Engineer: The target is a DUF2958 domain-containing protein from Bacteroidales, possibly just one domain of it: MTLLTKQIISKFEKHPIHSQDGKGMDAEVLVKYFNPCGSGTWLITEAEREGDDWCLFGYCHIHEWEWGYLMLSELASLRLPFGLTIERDIYTTKKYVRDFLPQDE

The starting design is a 92-residue minibinder: NNYADKQAERREYLYKNLGRIMRFHDRLEKELNEKAAKELEDFTTEIIKEYMAKGRKLIESEEDVTEKDFNKAADEAMSEIEKEFKKLKAAQ

In silico complex, binder last:
Amino acid sequence: MTLLTKQIISKFEKHPIHSQDGKGMDAEVLVKYFNPCGSGTWLITEAEREGDDWCLFGYCHIHEWEWGYLMLSELASLRLPFGLTIERDIYTTKKYVRDFLPQDE
Amino acid sequence: NNYADKQAERREYLYKNLGRIMRFHDRLEKELNEKAAKELEDFTTEIIKEYMAKGRKLIESEEDVTEKDFNKAADEAMSEIEKEFKKLKAAQ
């Protein structure tokens, strides 16, 4: 599964790093990436080109939810068991970071 | 809207059952030597590709698809893995 589309690139260009400072849980999620095999959810809220790559910023869950940076190529390079790779959530209608979290958070 | 919500729900069924298949494989793999375990993993990799392809068709289907359809596809996948396991176990 491809991690970028023209639509996602357009969103990234409109939301550079720091563009949603101060919004916290009200920040708009541009794309959700996830590990189909287990732990790993990345709610991307800001992005900026870095050479031929993208520096991503978002609210991410591996063991606990944290704000952080990662390179898109890091996600694209992950090799999961049984030939699986990181996937993009294409079916959600949720918009803000808070919408993706369990209801008591 | 309603169509997107239905596909999102079906996607959850897909990945829940993928977890079942992977855990089932892991239990069987522990009973094999390193060579047989590698062969089972290669086999399960192909089975999971088939399961995922079938599951994506179920997600996009216009028919009344339920969790039972995903459970059945996963049960069939695990049955194929178990058959291969028994063959590898007997041969090691």
């Amino acid at each position: 599964m491809t991690l970028l589309t023209k639509q996602i690139i357009s969103k990234f260009e409109k939301h550079p790093i720091h563009s949603q400072d101060g919004k916290g849980m009200d920040a708009e999620v541009l794309v959700k990436y996830f590990n189909p095999c287990g732990s790993g959810t990345w709610l991307i809220t800001e992005a900026e080109r870095e050479g031929d790559d993208w520096c991503l910023f978002g609210y991410c869950h591996i063991h606990e939810w944290e704000w952080g940076y990662l390179m898109l190529s890091e996600l694209a390079s992950l090799r999961l068991p049984f030939g699986l790779t990181i996937e993009r959530d294409i079916y959600t209608t949720k918009k803000y970071v808070r919408d993706f979290l369990p209801q008591d958070e | 809207n309603n169509y997107a919500d239905k596909q999102a729900e079906r996607r959850e069924y897909l990945y829940k059952n993928l977890g079942r298949i992977m855990r089932f494989h892991d239990r069987l793999e522990k009973e094999l030597n390193e060579k047989a375990a590698k062969e089972l993993e290669d086999f399960t990799t192909e089975i999971i590709k088939e399961y995922m392809a079938k599951g994506r068709k179920l997600i996009e289907s216009e028919e009344d698809v339920t969790e039972k359809d995903f459970n059945k596809a996963a049960d069939e996948a695990m049955s194929e893995i178990e058959k291969e396991f028994k063959k590898l176990k007997a041969a090691q």

How does it sit?

Analyst: Every structure and binding verdict here comes from computation, not experiment. The binder's first two helices lie against a surface made mostly of target loops. On helix 1, Tyr15 meets target Phe34 and Pro36 and hydrogen-bonds to target Glu87, while Leu18 rests against target Pro36 and Leu84. Binder Met22, His25, Glu41, Thr44, Thr45 and Ile48 surround target Phe82. Binder Gln7, Ala8, Arg11 and Ile59 gather around target Tyr91.

Engineer: With that as the baseline, what happens on changing the binder's asparagine 1 to serine, aspartate 5 to proline and tyrosine 15 to arginine?

Analyst: The candidate scores below the baseline. Binder positions 1 and 5 had only glancing contacts. Arg15 gives up the tyrosine's packing and its hydrogen bond to target Glu87, and just grazes target Asn35, Pro36 and Gly38. That loss is a likely cause, though proline may also disturb helix 1.

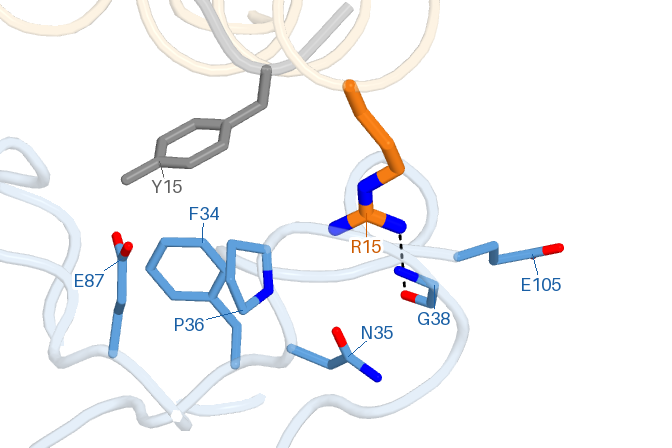
Tyrosine 15 to arginine, with the old side chain gray, the new one orange, and target residues including Phe34, Pro36 and Glu87 blue. Here and below, any dashes link polar atoms that lie close in one sampled model; the description keeps to bonds found in a majority of the models.

Engineer: What about alanine 4 to threonine, tyrosine 15 to threonine and leucine 18 to methionine?

Analyst: Computed binding goes down sharply. The binder has no reliable placement, so its new contacts are unknown. Threonine is probably too short to span target Phe34, Pro36 and Glu87 as tyrosine does, but the other replacements may contribute.

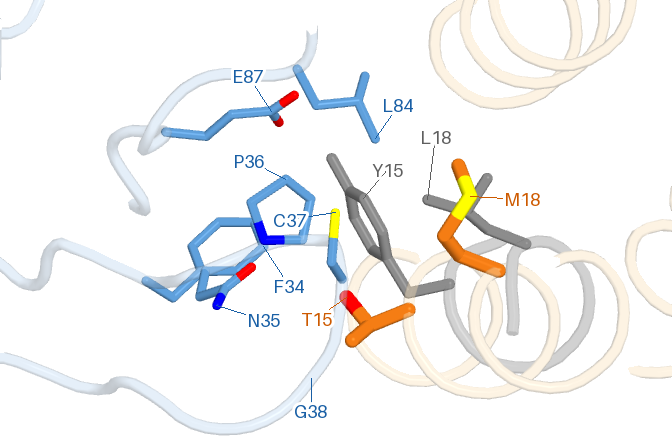
Tyrosine 15 to threonine and leucine 18 to methionine, with target Phe34, Pro36, Leu84 and Glu87.

Engineer: And asparagine 1 to histidine, methionine 22 to arginine and glutamate 60 to glutamine?

Analyst: These are predicted to impair binding greatly. Binder Arg22 keeps methionine's contacts with target Cys37 and Phe82 and adds a hydrogen bond to that cysteine's backbone, while the other two positions stay peripheral. The contacts don't explain the drop, although burying a charge beside a nonpolar ring could be costly.

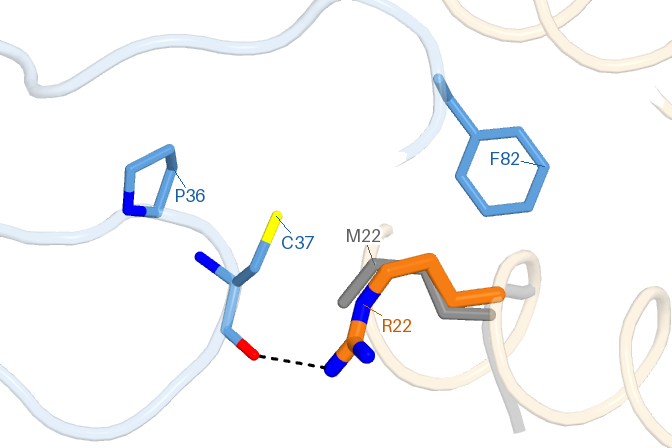
Methionine 22 to arginine, with target Pro36, Cys37 and Phe82.

Engineer: How do glutamine 7 to arginine, tyrosine 15 to histidine and isoleucine 59 to serine fare?

Analyst: They are computed to be unfavorable. Binder His15 retains the hydrogen bond to target Glu87, but its smaller ring no longer packs against that residue. Arg7 still meets target Tyr91, whereas Ser59 lets go of it, and binder Arg11 switches its salt bridge from target Asp89 to Glu87. Thinner packing may account for the decline.

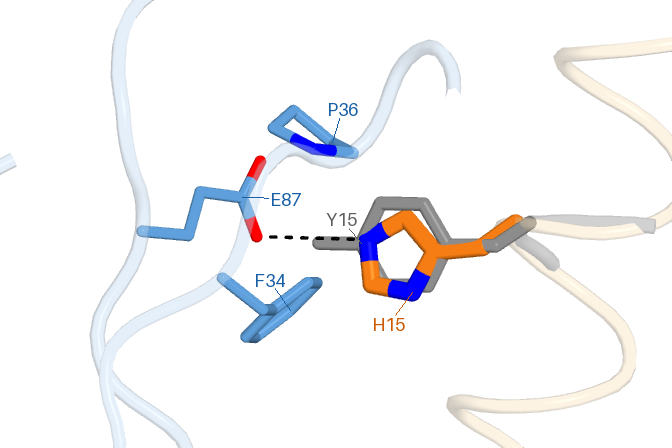
Tyrosine 15 to histidine, with target Phe34, Pro36 and Glu87.

Engineer: What comes of methionine 22 to phenylalanine, threonine 45 to isoleucine and isoleucine 48 to valine?

Analyst: That candidate scores far below the baseline, and its docking is uncertain. All three original side chains touch target Phe82. The replacements are hydrophobic, but they reshape the space around that ring, which suggests that fit matters as well as greasiness.

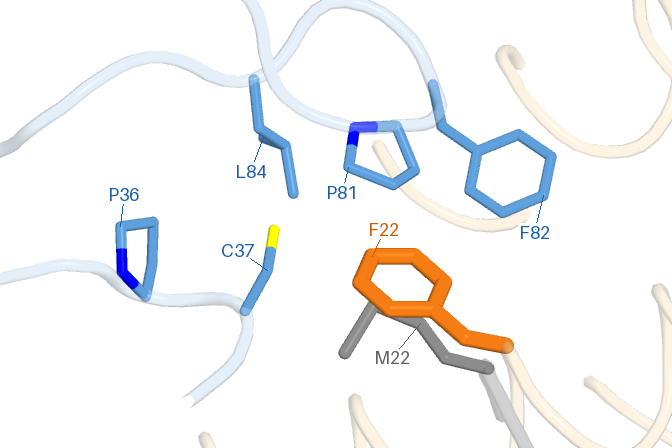
Methionine 22 to phenylalanine, with target Cys37, Pro81 and Phe82.

Engineer: What about alanine 8 to proline, glycine 19 to arginine and lysine 30 to alanine?

Analyst: Computed binding goes up sharply, and all three enter the baseline. Binder Arg19 reaches target Cys37, where glycine had no side chain to offer. Pro8 has less contact with target Tyr91 than alanine had, and position 30 stays off the interface. Elsewhere, binder Met22 gains contact with target Pro81, and binder Glu60 with target Tyr91. Arginine plausibly extends the interface and steadies the helix better than flexible glycine, but its share isn't isolated.

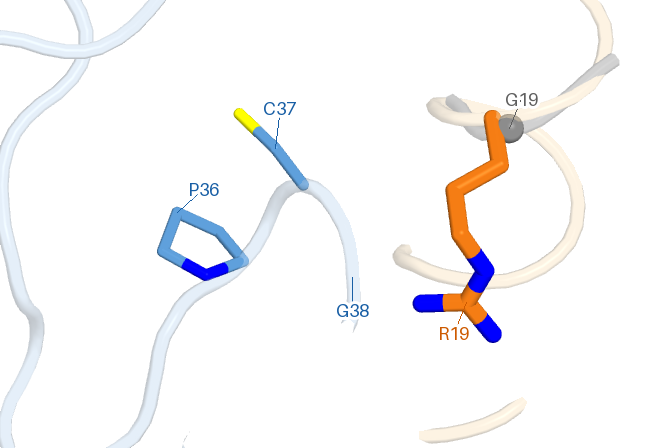
Glycine 19 to arginine, with target Pro36, Cys37 and Gly38.

Engineer: From there, what about leucine 18 to methionine, histidine 25 to tryptophan and isoleucine 59 to methionine?

Analyst: The set is computed to be strongly unfavorable, leaving no trustworthy bound arrangement. It alters the binder's contacts with target Pro36 and Leu84, Phe82, and Tyr91 at once. Methionine at 18 also featured in an earlier large drop, so leucine's branched shape may matter, though tryptophan's bulk is another suspect.

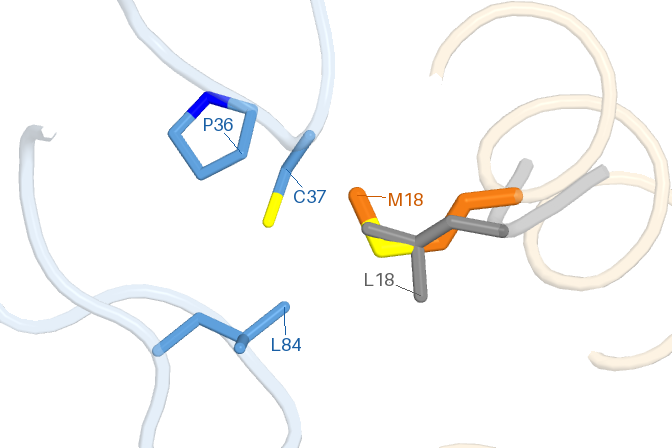
Leucine 18 to methionine, with target Pro36, Cys37 and Leu84.

Engineer: And arginine 11 to alanine, glutamate 39 to lysine and alanine 73 to leucine?

Analyst: This candidate scores above the baseline and replaces it. Binder Arg11 lay against target Phe34, Asp89 and Tyr91 and formed a salt bridge with the aspartate, but it also sat near the positive target Lys32. Ala11 only brushes target Tyr91. Relief of that repulsion may outweigh the lost contacts, or binder Lys39 and Leu73, both off the interface, may help indirectly.

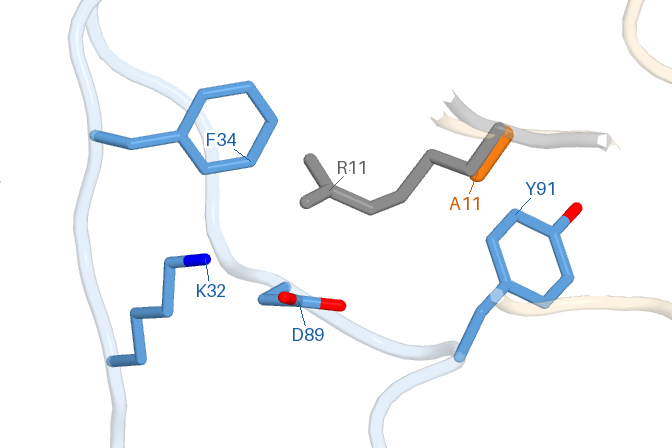
Arginine 11 to alanine, with target Lys32, Phe34, Asp89 and Tyr91.

Engineer: What follows from threonine 44 to leucine, arginine 56 to leucine and glutamate 60 to leucine?

Analyst: They are predicted to impair binding severely. In the baseline, binder Arg56 forms a salt bridge with target Glu87, and binder Glu60 hydrogen-bonds to target Tyr91. Leucine can do neither. Leu44 still meets target Phe82, but binder Leu18 loses target Leu84. This stretch of helix 2 seems to benefit from polar contacts.

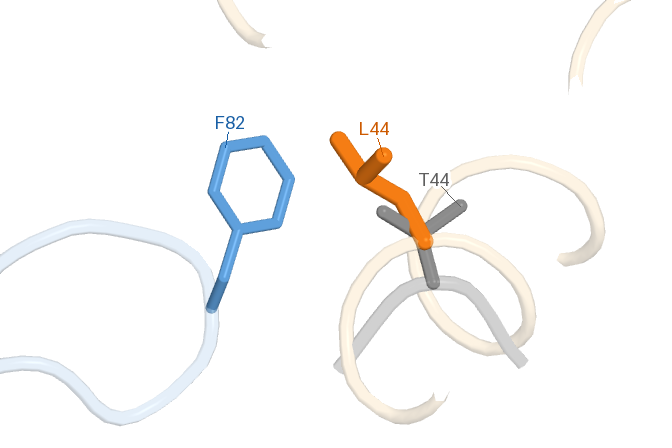
Threonine 44 to leucine, with target Phe82.

Engineer: How about histidine 25 to tyrosine, glutamate 41 to aspartate and isoleucine 59 to valine?

Analyst: Computed binding is about the same, so the baseline stays. Binder Tyr25 keeps a ring against target Phe82, and Val59 keeps a branched side chain against target Tyr91. The shorter Asp41 scarcely reaches target Phe82, hinting that this contact is dispensable.

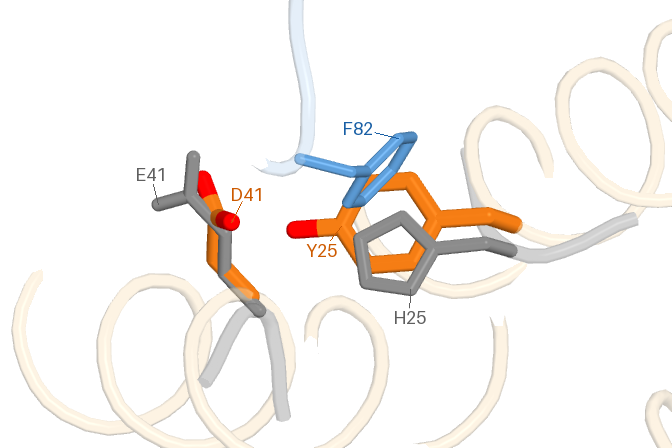
Histidine 25 to tyrosine and glutamate 41 to aspartate, with target Phe82.

Engineer: And tyrosine 15 to aspartate, histidine 25 to tryptophan and isoleucine 48 to tryptophan?

Analyst: Computed binding goes down steeply, and the binder can't be placed with confidence. Aspartate would remove the ring that covers target Phe34 and Pro36 and put a negative charge near target Glu87. The two tryptophans could also crowd target Phe82.

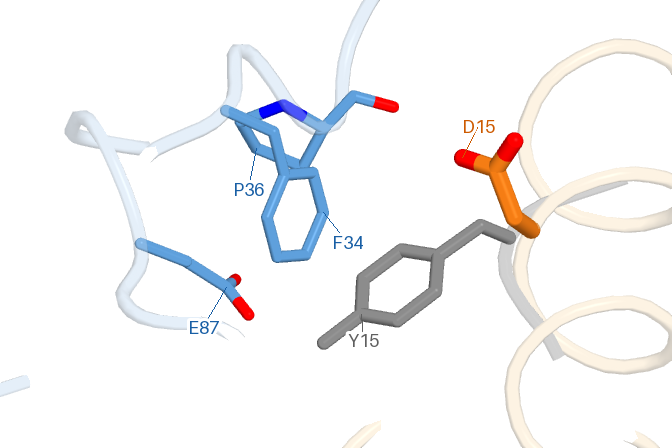
Tyrosine 15 to aspartate, laid onto the baseline's pose, with target Phe34, Pro36 and Glu87.

Engineer: What do lysine 16 to glycine, methionine 22 to isoleucine and lysine 57 to alanine do?

Analyst: The candidate scores roughly level with the baseline and isn't kept. Neither lysine had a lasting contact with the target. Binder Ile22 loses target Pro81 but holds target Cys37 and Phe82, so another aliphatic side chain can apparently serve here.

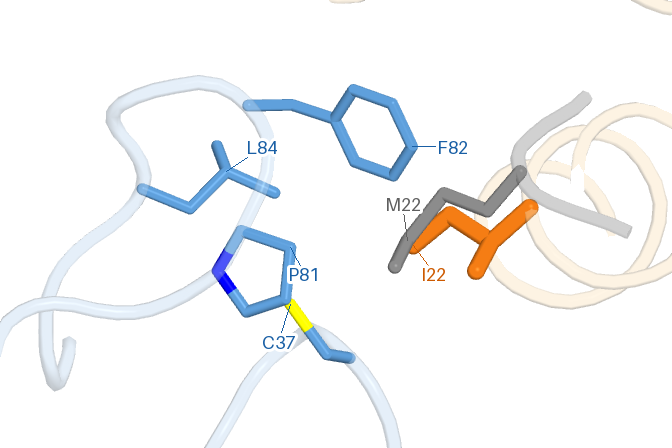
Methionine 22 to isoleucine, with target Cys37, Pro81, Phe82 and Leu84.

Engineer: What about proline 8 to tyrosine, tyrosine 15 to arginine and leucine 18 to lysine?

Analyst: That combination is computed to be highly unfavorable, with no dependable pose. Binder Pro8 made little contact, but Tyr15 and Leu18 together cover target Phe34, Pro36 and Leu84. Flexible, charged side chains are probably poor partners for that nonpolar patch.

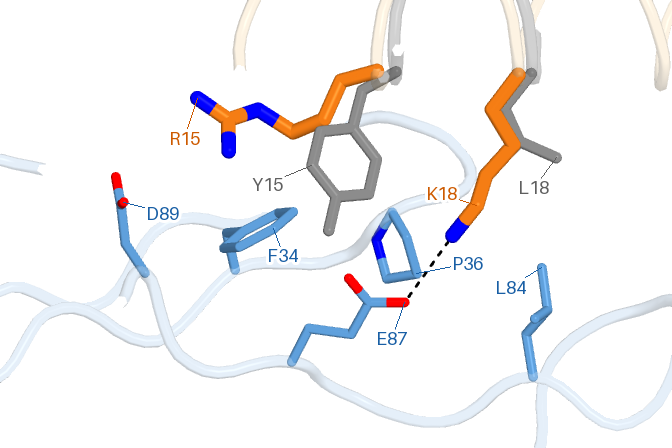
Tyrosine 15 to arginine and leucine 18 to lysine, with target Phe34, Pro36, Leu84 and Glu87.

Engineer: And asparagine 1 to serine, lysine 49 to alanine and glutamate 60 to glycine?

Analyst: Predicted binding hardly moves, and the baseline stands. Binder positions 1 and 49 are off the interface. Gly60 loses both the hydrogen bond and the packing with target Tyr91, at no evident cost. That suggests the drop with the three leucines owed more to position 56 or 44 than to losing Glu60.

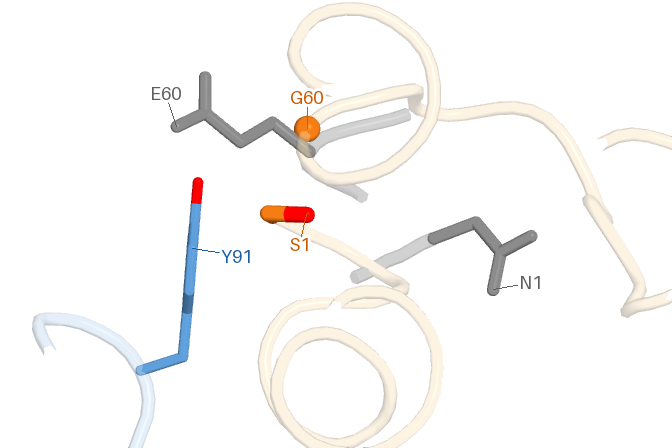
Glutamate 60 to glycine and asparagine 1 to serine, with target Tyr91.

Engineer: How do tyrosine 15 to asparagine, arginine 19 to phenylalanine and methionine 22 to leucine fare?

Analyst: They score far below the baseline. Binder Asn15 merely skims target Phe34 and loses the hydrogen bond to target Glu87. Phe19 lies against target Cys37 and Gly38 but cannot donate the hydrogen bond that Arg19 makes to the backbone of target Pro36. Leu22 loses target Pro81, and binder Leu18 loses target Leu84. These losses probably add up.

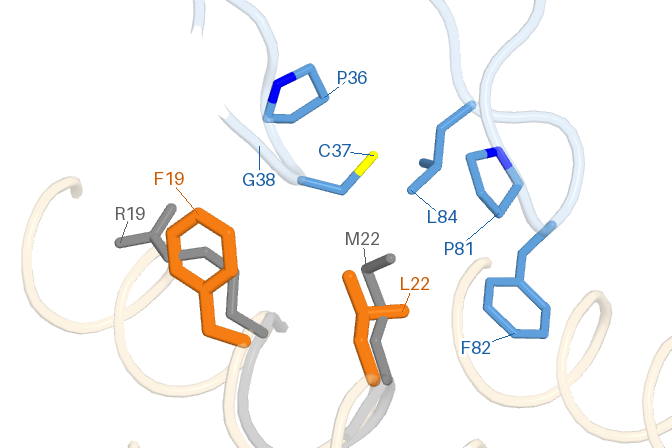
Methionine 22 to leucine and arginine 19 to phenylalanine, with target Pro36, Cys37, Gly38, Pro81 and Phe82.

Engineer: What comes of glutamate 29 to alanine, lysine 38 to glutamine and isoleucine 81 to threonine?

Analyst: They are computed to be about neutral and aren't carried forward. The positions lie one on each binder helix, and none engages the target before or after, which fits the result.

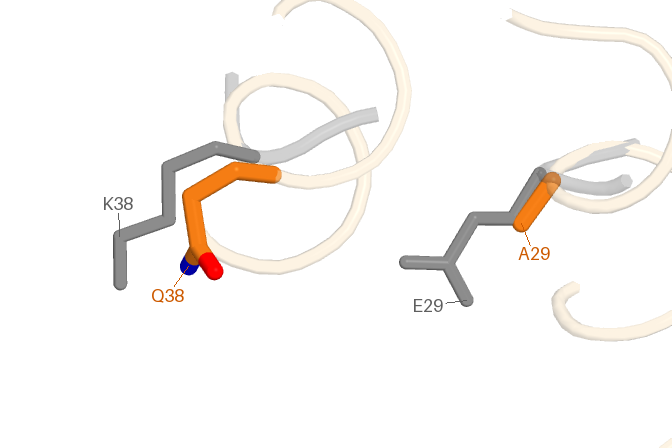
Glutamate 29 to alanine and lysine 38 to glutamine, with no target residue near enough to draw.

Engineer: And leucine 18 to arginine, methionine 52 to isoleucine and isoleucine 59 to threonine?

Analyst: These are predicted to impair binding heavily, and the pose becomes uncertain. Arginine would bring charge to where binder Leu18 meets target Pro36 and Leu84, while threonine would offer target Tyr91 less nonpolar surface. Binder Met52 only grazed target Glu87. Position 18 is a plausible cause, though it doesn't change alone.

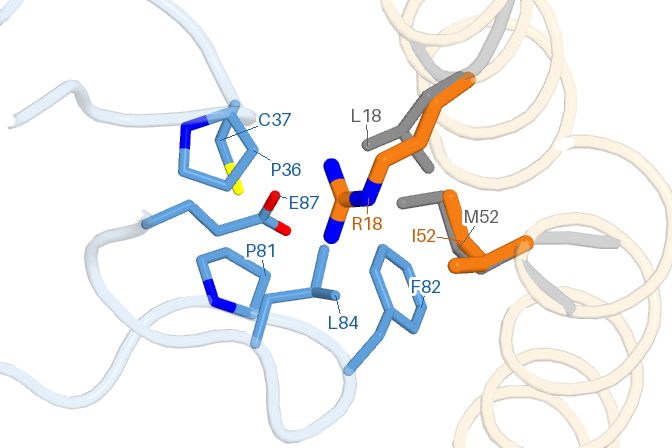
Leucine 18 to arginine and methionine 52 to isoleucine, laid onto the baseline's pose, with target Pro36, Phe82, Leu84 and Glu87.

Engineer: What about glutamate 31 to lysine, glutamate 80 to leucine and lysine 86 to glutamate?

Analyst: Computed binding is essentially unchanged, and the baseline is retained. These binder positions on helices 1 and 3 make no persistent target contact in either form, which may be why even charge reversals are tolerated.

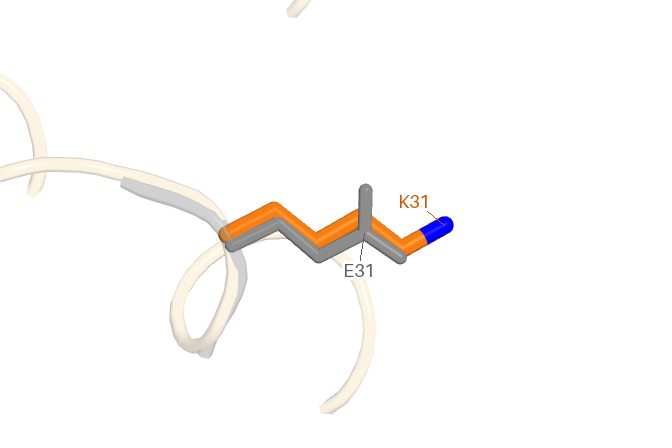
Glutamate 31 to lysine, with no target residue near enough to draw.

Engineer: Which design comes out best overall?

Analyst: The one carrying alanine 8 to proline, arginine 11 to alanine, glycine 19 to arginine, lysine 30 to alanine, glutamate 39 to lysine and alanine 73 to leucine. It scores far above the start, and its interface is predicted with confidence.

Its sequence is: NNYADKQPERAEYLYKNLRRIMRFHDRLEAELNEKAAKKLEDFTTEIIKEYMAKGRKLIESEEDVTEKDFNKLADEAMSEIEKEFKKLKAAQ

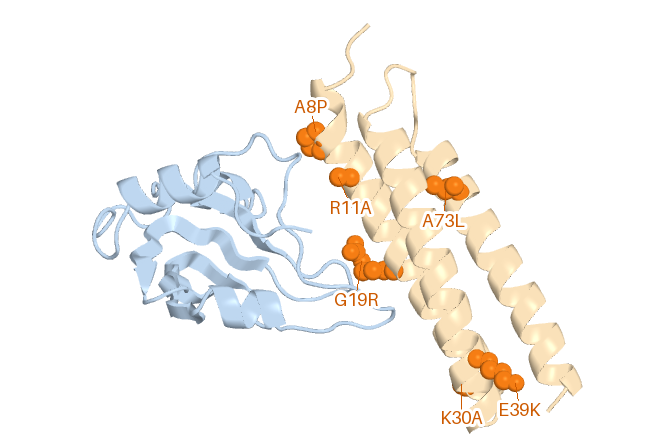
The whole final complex, with the target pale blue, the binder pale orange and side chains that differ from the start as orange spheres.

Engineer: So what does this target want from a binder?

Analyst: The predictions favor a helix 1 with tyrosine at 15, covering target Phe34 and Pro36 and hydrogen-bonding to target Glu87, and leucine at 18, against target Pro36 and Leu84. Every candidate that changes either scores lower, although always alongside other replacements. They also favor arginine at 19, reaching target Cys37 and the backbone of Pro36, and an aliphatic side chain such as methionine or isoleucine at 22.

Around target Phe82, the favored binder has a moderate ring at 25, histidine or tyrosine, with Thr44, Thr45 and Ile48 completing the pocket. Further along helix 2, Arg56 pairs with target Glu87, and isoleucine or valine at 59 meets target Tyr91. A small, neutral residue at binder position 11 appears to suit the area near target Lys32.

The predictions argue against charged side chains at binder positions 15, 18 and 22, against crowding target Phe82 with bulky rings, and against swapping the salt bridge at 56 for hydrophobic surface.